# A nanobody against a Streptomycetaceae SRPBCC protein

The starting design is a 121-residue nanobody that sits across several loops of its target, an SRPBCC family protein from Streptomycetaceae, and reaches the neighboring helix and strand residues. Every structure and binding effect described here is computed, and none has been measured.

Target sequence: MRAVVNVHARPLPVPAARVGALLDTLGGPDDRLWAHRWWPPVWFDRPLSTGARGGHGPVRYTVSHYVPGRWVRLGFTGPRGFSGFCEFTVEPDGPGRTVLRNTLVLRPHGVSWTAWPLFFRPMHDAALEDALDRVESALTGRVARAPRWSGYVRLLRALCRPFAGRWNVRGFAVPPDGVHAMAAGEGRTR

Starting nanobody: QVQLVESGGGLVQAGGSLRLSCAASGFTFSITQMYWYRQAPGKEREWVAAISGFDGSTRYADSVKGRFTISRDNAKNTVYLQMNSLKPEDTAVYYCNVNAALDDGSSGSYWGQGTQVTVSA

Predicted structure:
């Protein structure tokens, strides 16, 4: 049994309470953590809390741990073959300094042994760096960079365009009536 | 220290309106998402509405959508719940809620003491 460990971290020159306020917006009415301008939005079936179910794009999870302003752990419930979690932590790092970290631990089963390195990991890496850039820009004003996607990520994103209605639906997190039902049904065909 | 103080509850006839207020202190209100919950006798506490700290985006439980409006005033550190077309089933204690981590290292889900709303037939 092999586990994949994937870590993204960003030191931020602000107090932990400010970073924590952005963490607590995940999947909410105005998510200020996730880079949903470029990536399928994170959604939950209820306010962020332990036991809330959610997802983004083809990925599904349940909130297994939630400590407000400090920690959100998402235990995978899909796609098939995903076993493990993805989590955000807000870690004080001295006066006025904080590290925002995302840690993914995954034990791929079946086709996920190939799907992870070929599709999910490159997309995950790009999405997390975009989210960290968004948070840094919001808190400091100093990061004004376009996303830095590899040629491969740009290709994968182009190949995903036919799924835009299933994966990039705004009503997904808190949709207008009707749109959510269609988007949710399409997302489950994977 | 986080403090949430609800007010504006009372007795009202069905079809009537009430406006609840929640005065907040002890955290950075202007960037913090706020919630209303309610609890009827013998039932579990249920979520009613949420409002973003950043752009004021809102969400509502299906049972209140179209009748209730959540709003906030960042200058007064106050969140409101305007309740219109009230029904007897809206009778409950209404709670203001916030999830926050504070500069002193504490973190949690914080609740006010609640305000009673009673809707008579």
């Amino acid at each position: 049994m092999r586990a994949v460990v994937n870590v993204h971290a960003r030191p931020l020159p602000v107090p932990a309470a400010r970073v924590g306020a952005l963490l607590d917006t995940l999947g909410g009415p105005d998510d200020r953590l996730w880079a949903h301008r470029w990536w399928p939005p994170v959604w939950f079936d209820r306010p962020l809390s332990t036991g809330a179910r959610g997802g983004h794009g083809p990925v599904r999870y349940t909130v297994s741990h939630y400590v407000p302003g400090r920690w959100v752990r998402l235990g995978f419930t899909g796609p098939r073959g995903f076993s493990g979690f993805c989590e955000f932590t807000v870690e004080p790092d001295g006066p006025g300094r904080t590290v925002l970290r995302n840690t993914l631990v995954l034990r791929p089963h079946g086709v996920s042994w190939t799907a992870w390195p070929l599709f999910f990991r490159p997309m995950h890496d790009a999405a997390l760096e975009d989210a960290l850039d968004r948070v840094e820009s919001a808190l400091t004003g100093r990061v004004a960079r376009a996303p830095r996607w590899s040629g491969y990520v740009r290709l994968l994103r182009a190949l995903c365009r036919p799924f835009a209605g299933r994966w990039n639906v705004r009503g997904f997190a808190v949709p207008p009536d009707g749109v959510h039902a269609m988007a949710a049904g399409e997302g489950r065909t994977r | 220290q986080v403090q949430l103080v609800e007010s504006g509850g009372g007795l009202v006839q069905a079809g009537g309106s009430l406006r609840l207020s929640c005065a907040a202190s002890g955290f950075t209100f202007s960037i913090t998402q706020m919630y209303w919950y309610r609890q009827a006798p013998g039932k579990e506490r249920e979520w009613v509405a949420a409002i973003s700290g950043f752009d004021g985006s809102t969400r509502y439980a299906d049972s209140v959508k179209g009748r209730f409006t959540i709003s906030r005033d960042n200058a007064k550190n106050t969140v409101y719940l305007q309740m219109n077309s009230l029904k007897p089933e809206d009778t409950a204690v209404y709670y203001c809620n916030v999830n926050a981590a504070l500069d002193d290292g504490s973190s949690g889900s914080y609740w006010g003491q609640g305000t009673q709303v009673t809707v008579s037939a």

Residues are numbered sequentially along each chain, without an antibody numbering scheme. In the binder's CDR2, Ser52, Asp55, Ser57 and Arg59 gather around the target's Pro29 and Asp30, while Phe54 rests against target Leu22, Thr25 and Arg32. CDR1 sets Ile31 on target Ala21 and Gln33 on Pro29, and its Tyr35 joins framework Trp47 at target Pro47. CDR3 covers the target from Tyr66 to Arg70.

Each mutant is made from, and compared with, the best design so far, called the baseline.

## CDR3 near the target's Arg70 and Ala17

Ser106Tyr in the binder is predicted to impair binding severely. The serine only grazes target Arg70, and with tyrosine the nanobody can no longer be placed with confidence. A large ring may not fit this part of the loop, though there is no reliable structure to confirm that.

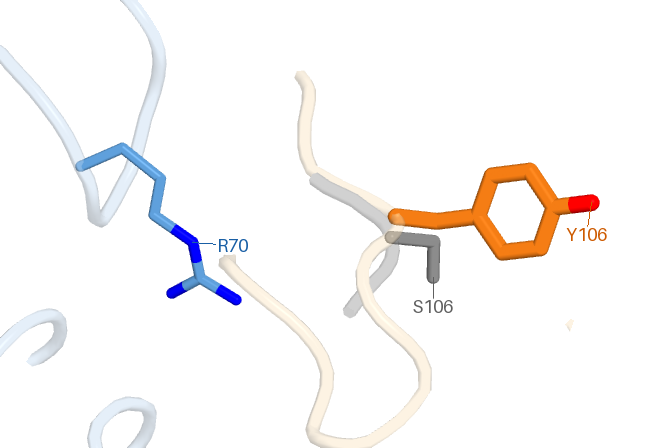
Ser106Tyr beside target Arg70, with the old side chain in gray, the new one in orange and the target in blue. These views use one predicted model apiece and draw its polar contacts as dashes; only those that persist from model to model count as bonds in the text.

Ser106Gly leaves the modelled interaction essentially unchanged, so serine stays. Glycine brushes target Arg70 just as serine does. Taken with the tyrosine mutant, this suggests that small size matters here and the hydroxyl adds little.

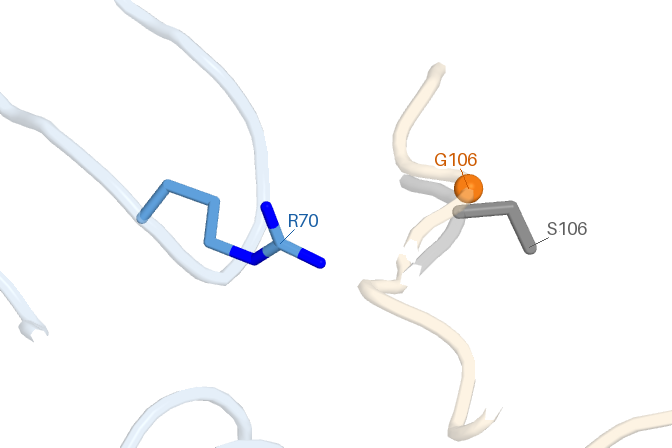
Ser106Gly, shown with target Arg70.

The swap Asp103Arg is strongly disfavored by the calculation. Aspartate has only glancing contact with target Ala17, and the mutant has no dependable pose. Reversing the charge and lengthening the side chain could disturb CDR3, but the contacts alone do not explain the loss.

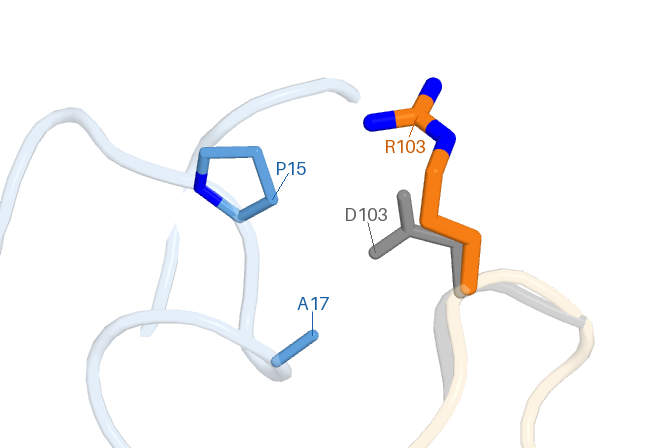
Asp103Arg laid onto the baseline's pose, near target Pro15 and Ala17.

With Leu102Tyr, the modelled interaction gets much weaker. Leucine makes no consistent contact with the target, yet replacing it leaves the binder's placement uncertain. It may help shape the loop, a reminder that a residue without target contacts is not necessarily free to change.

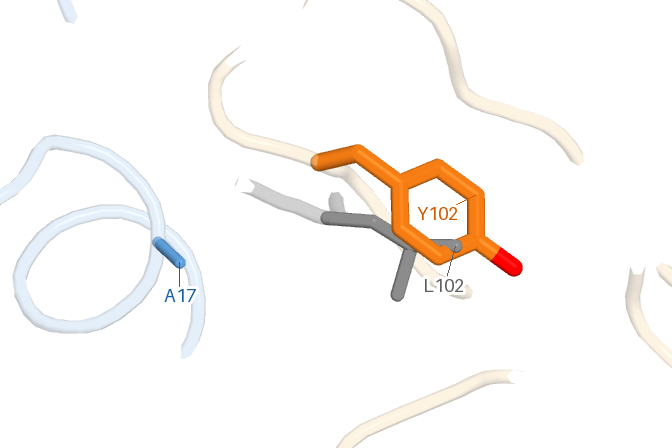
Leu102Tyr, with target Ala17 drawn.

## Around the target's Pro29 and Pro68

Arg59Gln, in CDR2, is expected to enhance affinity. Arginine lies against target Pro29; glutamine keeps that contact, adds Gly171 and Phe172, and hydrogen-bonds to the Phe172 backbone. A neutral amide suits an exposed peptide backbone, which may account for the gain. Elsewhere, binder Ala101 picks up target Arg70 as binder Gly105 loses its backbone hydrogen bond to it. This mutant becomes the baseline.

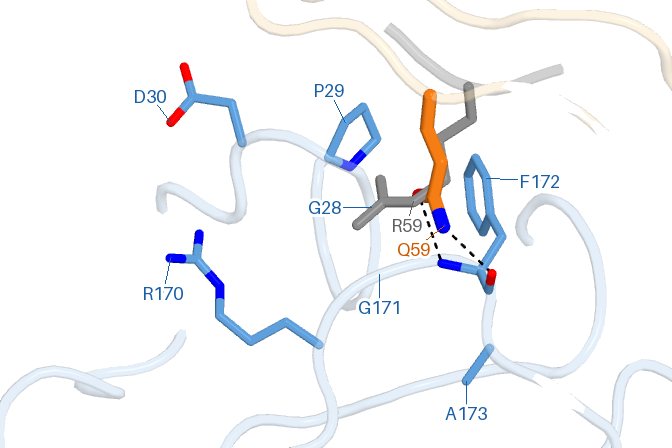
Arg59Gln among target residues including Pro29, Gly171 and Phe172.

In CDR3, Gly108His is predicted to destabilize the complex. Both residues merely skim target Pro68, so the contacts offer no explanation. Glycine can adopt backbone angles that other residues find costly, and the loop may rely on that freedom.

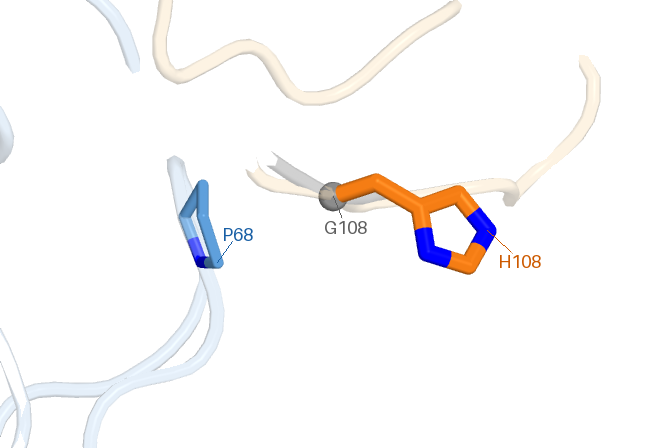
Gly108His next to target Pro68.

Gly108Trp is expected to reduce affinity sharply. Where the glycine design lightly touches target Pro68, the mutant finds no trustworthy pose. The larger ring fares worse than histidine, consistent with a position that has little room, and glycine is retained.

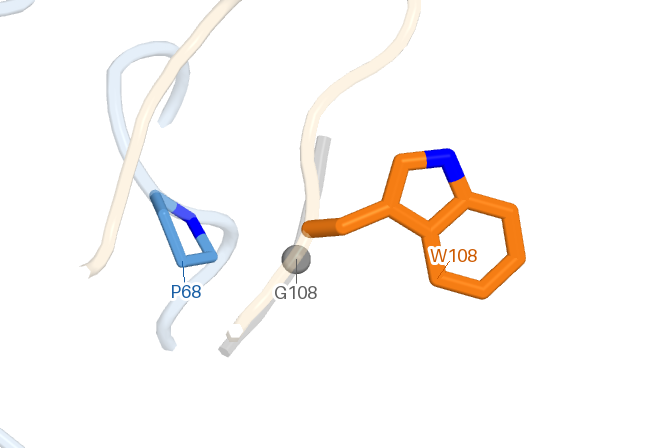
Gly108Trp, shown with target Pro68.

## CDR2 against the target's Pro29–Asp30 loop

The calculation favors Asp55Lys. In the baseline, aspartate forms a salt bridge with target Arg32 but also presses against the negatively charged Asp30. Lysine touches both only lightly, and binder Phe54 loses its contact with target Thr25. Since the prediction improves despite these losses, relief of charge repulsion is the likely cause. Lys55 joins Gln59 in the baseline.

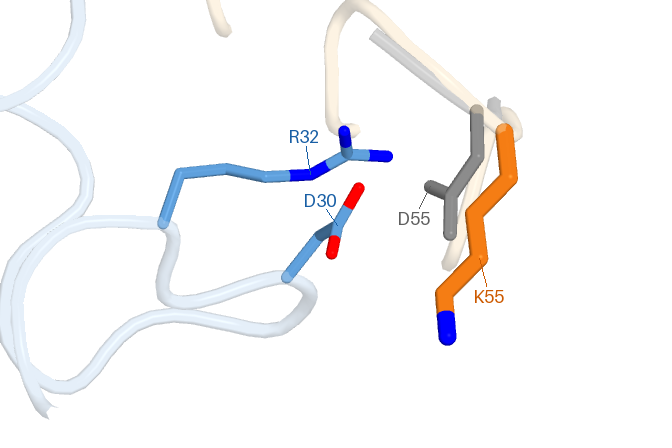
Asp55Lys with target Asp30 and Arg32.

Gln59Arg, which restores the original residue, has no appreciable effect on predicted binding. Either side chain rests on target Pro29 in this comparison. Binder Lys55 gains a salt bridge with target Asp30, and contact with target Arg70 passes from binder Ala101 to Ser107. Glutamine is kept, but its earlier advantage appears to depend on what occupies position 55.

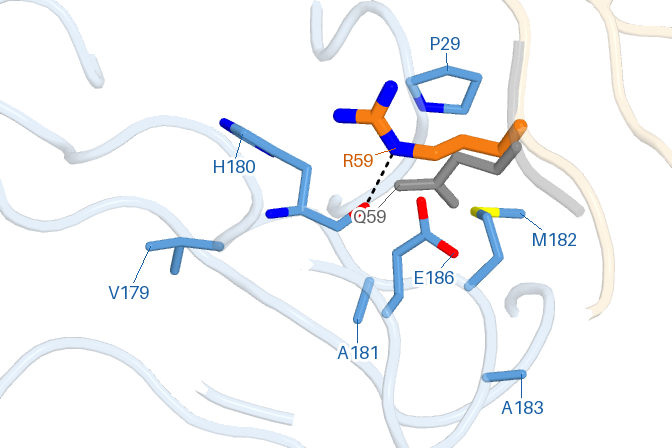
Gln59Arg with target Pro29, the Val179–Ala183 stretch and Glu186.

Ser57Tyr makes the modelled interaction far weaker. Serine nestles against both Pro29 and Asp30 of the target, whereas tyrosine retains only Asp30. The ring is probably too large for the close approach that serine allows.

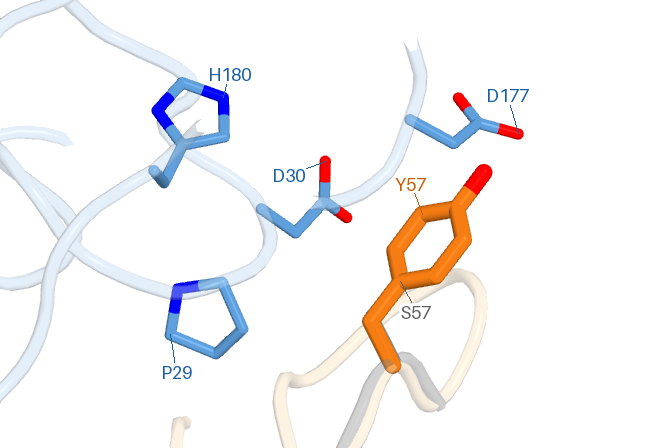
Ser57Tyr with target Pro29, Asp30, Asp177 and His180.

## Direct contacts in CDR3 and CDR2

Ala101Pro is predicted to destabilize the complex greatly. This CDR3 alanine lies against target Gly69 and Arg70, and the proline mutant cannot be positioned reliably. Proline restricts the backbone and removes its amide hydrogen, either of which could distort the loop where it meets the target.

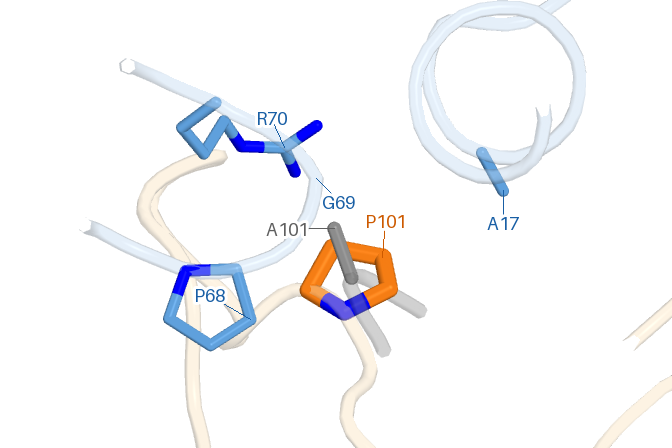
Ala101Pro laid onto the baseline's pose, with target Ala17, Pro68, Gly69 and Arg70.

A large reduction in affinity is expected from Ser52Ile in CDR2. Serine sits against target Asp30, but the mutant docks differently, with isoleucine on target Trp43 and Asp45. A branched, nonpolar side chain plausibly fits badly beside Asp30. New contacts need not be a gain when they come from abandoning the original pose.

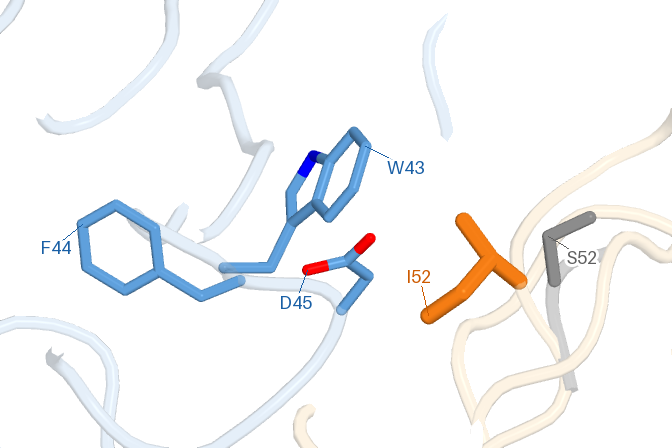
Ser52Ile with the baseline binder laid onto the mutant's pose, beside target Trp43, Phe44 and Asp45.

The CDR3 swap Ser107Lys is predicted to impair binding. Serine hydrogen-bonds to the backbone of target Pro68; lysine gives up that bond and lies along Val67 and Arg70. These contacts seem a poor substitute, perhaps partly because they bring two positive side chains together.

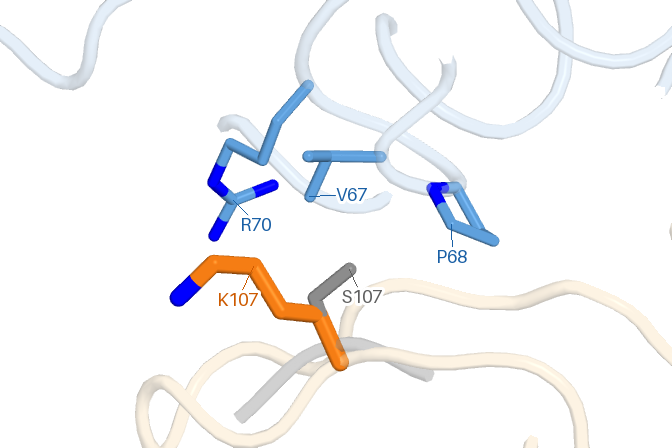
Ser107Lys with target Val67, Pro68 and Arg70.

Back in CDR2, Gln59Ser is heavily disfavored by the calculation. Both residues touch target Pro29, so this comparison shows no lost contact to blame. Glutamine and arginine are both much longer than serine, which suggests that reach matters here. The baseline keeps Gln59.

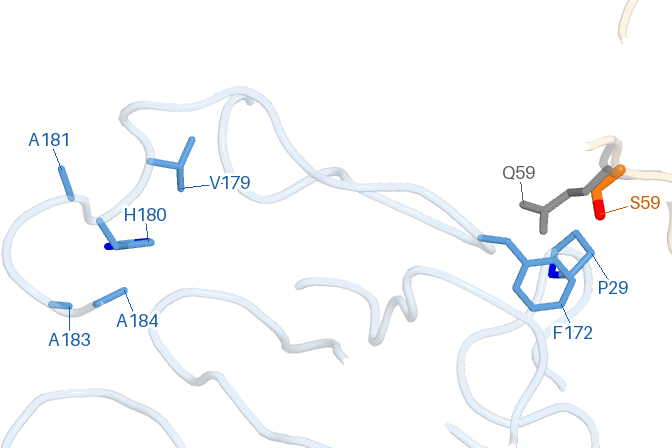
Gln59Ser among target residues including Pro29, Phe172, Val179 and His180.

## The flanks of CDR3

With Ala100Arg, the modelled interaction gets stronger. Alanine just reaches target Asp24 and Pro68, and arginine extends these light contacts to Ala17 and Ala21. Binder Ala50 also meets target Phe172, while binder Ile31 leaves Ala21. Attraction to the acidic Asp24 may contribute, although no salt bridge appears. Arg100 is carried into the baseline.

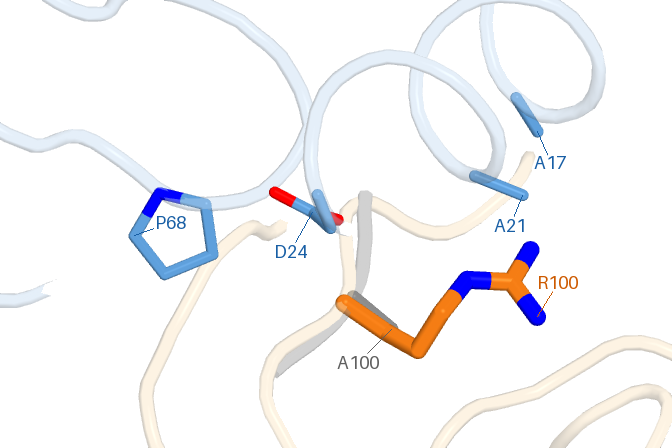
Ala100Arg with target Ala17, Ala21, Asp24 and Pro68.

Gly108Trp, now made alongside Lys55 and Arg100, is again predicted to impair binding severely. Glycine still brushes target Pro68, and tryptophan still leaves the pose unresolved. The same result in two backgrounds points to a local need for space or flexibility, and glycine stays.

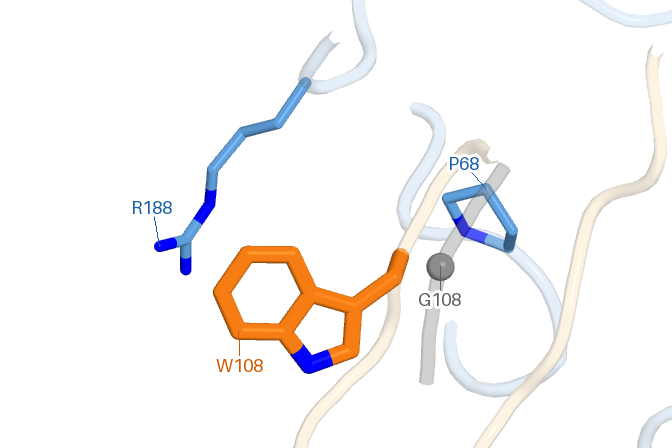
Gly108Trp with target Pro68 and Arg188.

## The interface as a whole

The best design combines Asp55Lys, Arg59Gln and Ala100Arg. Together they are predicted to improve binding greatly over the start, and the interface is modelled with confidence.

Final nanobody: QVQLVESGGGLVQAGGSLRLSCAASGFTFSITQMYWYRQAPGKEREWVAAISGFKGSTQYADSVKGRFTISRDNAKNTVYLQMNSLKPEDTAVYYCNVNRALDDGSSGSYWGQGTQVTVSA

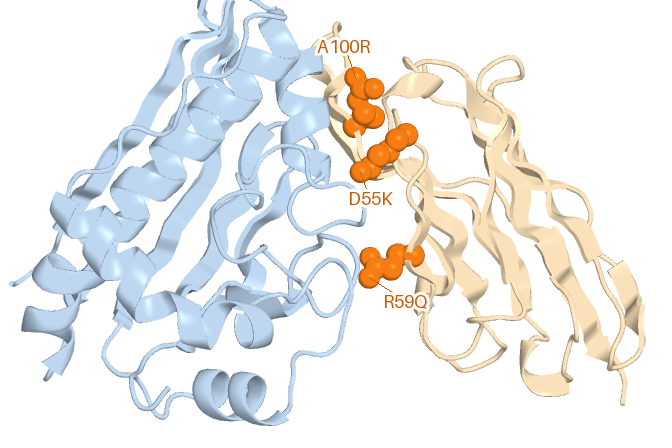
The final complex, with the target in pale blue, the binder in pale orange, and the side chains from Asp55Lys, Arg59Gln and Ala100Arg as orange spheres.

The predictions favor a CDR2 that fits closely around the target's Pro29 and Asp30. That means small residues at binder positions 52 and 57, and lysine over aspartate at 55, where the final model shows a salt bridge to Asp30. Position 59 does best with a long polar side chain: glutamine can hydrogen-bond to the backbone of target Phe172, though arginine does about as well once Lys55 is present.

Nonpolar contacts surround this patch. Binder Tyr35 and Trp47 meet target Pro47 and Phe172, binder Ala50 adds to the Phe172 contact, and binder Phe54 lies on target Leu22 and Arg32. None of these positions is varied here, so their importance is inferred from the structure alone.

In CDR3, Asn99, Ala101 and Ser107 hold the target's Tyr66, Pro68 and Gly69. The calculation prefers arginine to alanine at 100, alanine to proline at 101, a small residue at 106, the hydrogen-bonding serine at 107 and glycine at 108. It disfavors rings at 102, 106 and 108, even though those positions make little or no target contact. Positive charge is predicted to help at 55 and 100, near the target's Asp30 and Asp24, whereas arginine at 103 and lysine at 107 are swaps the predictions advise against.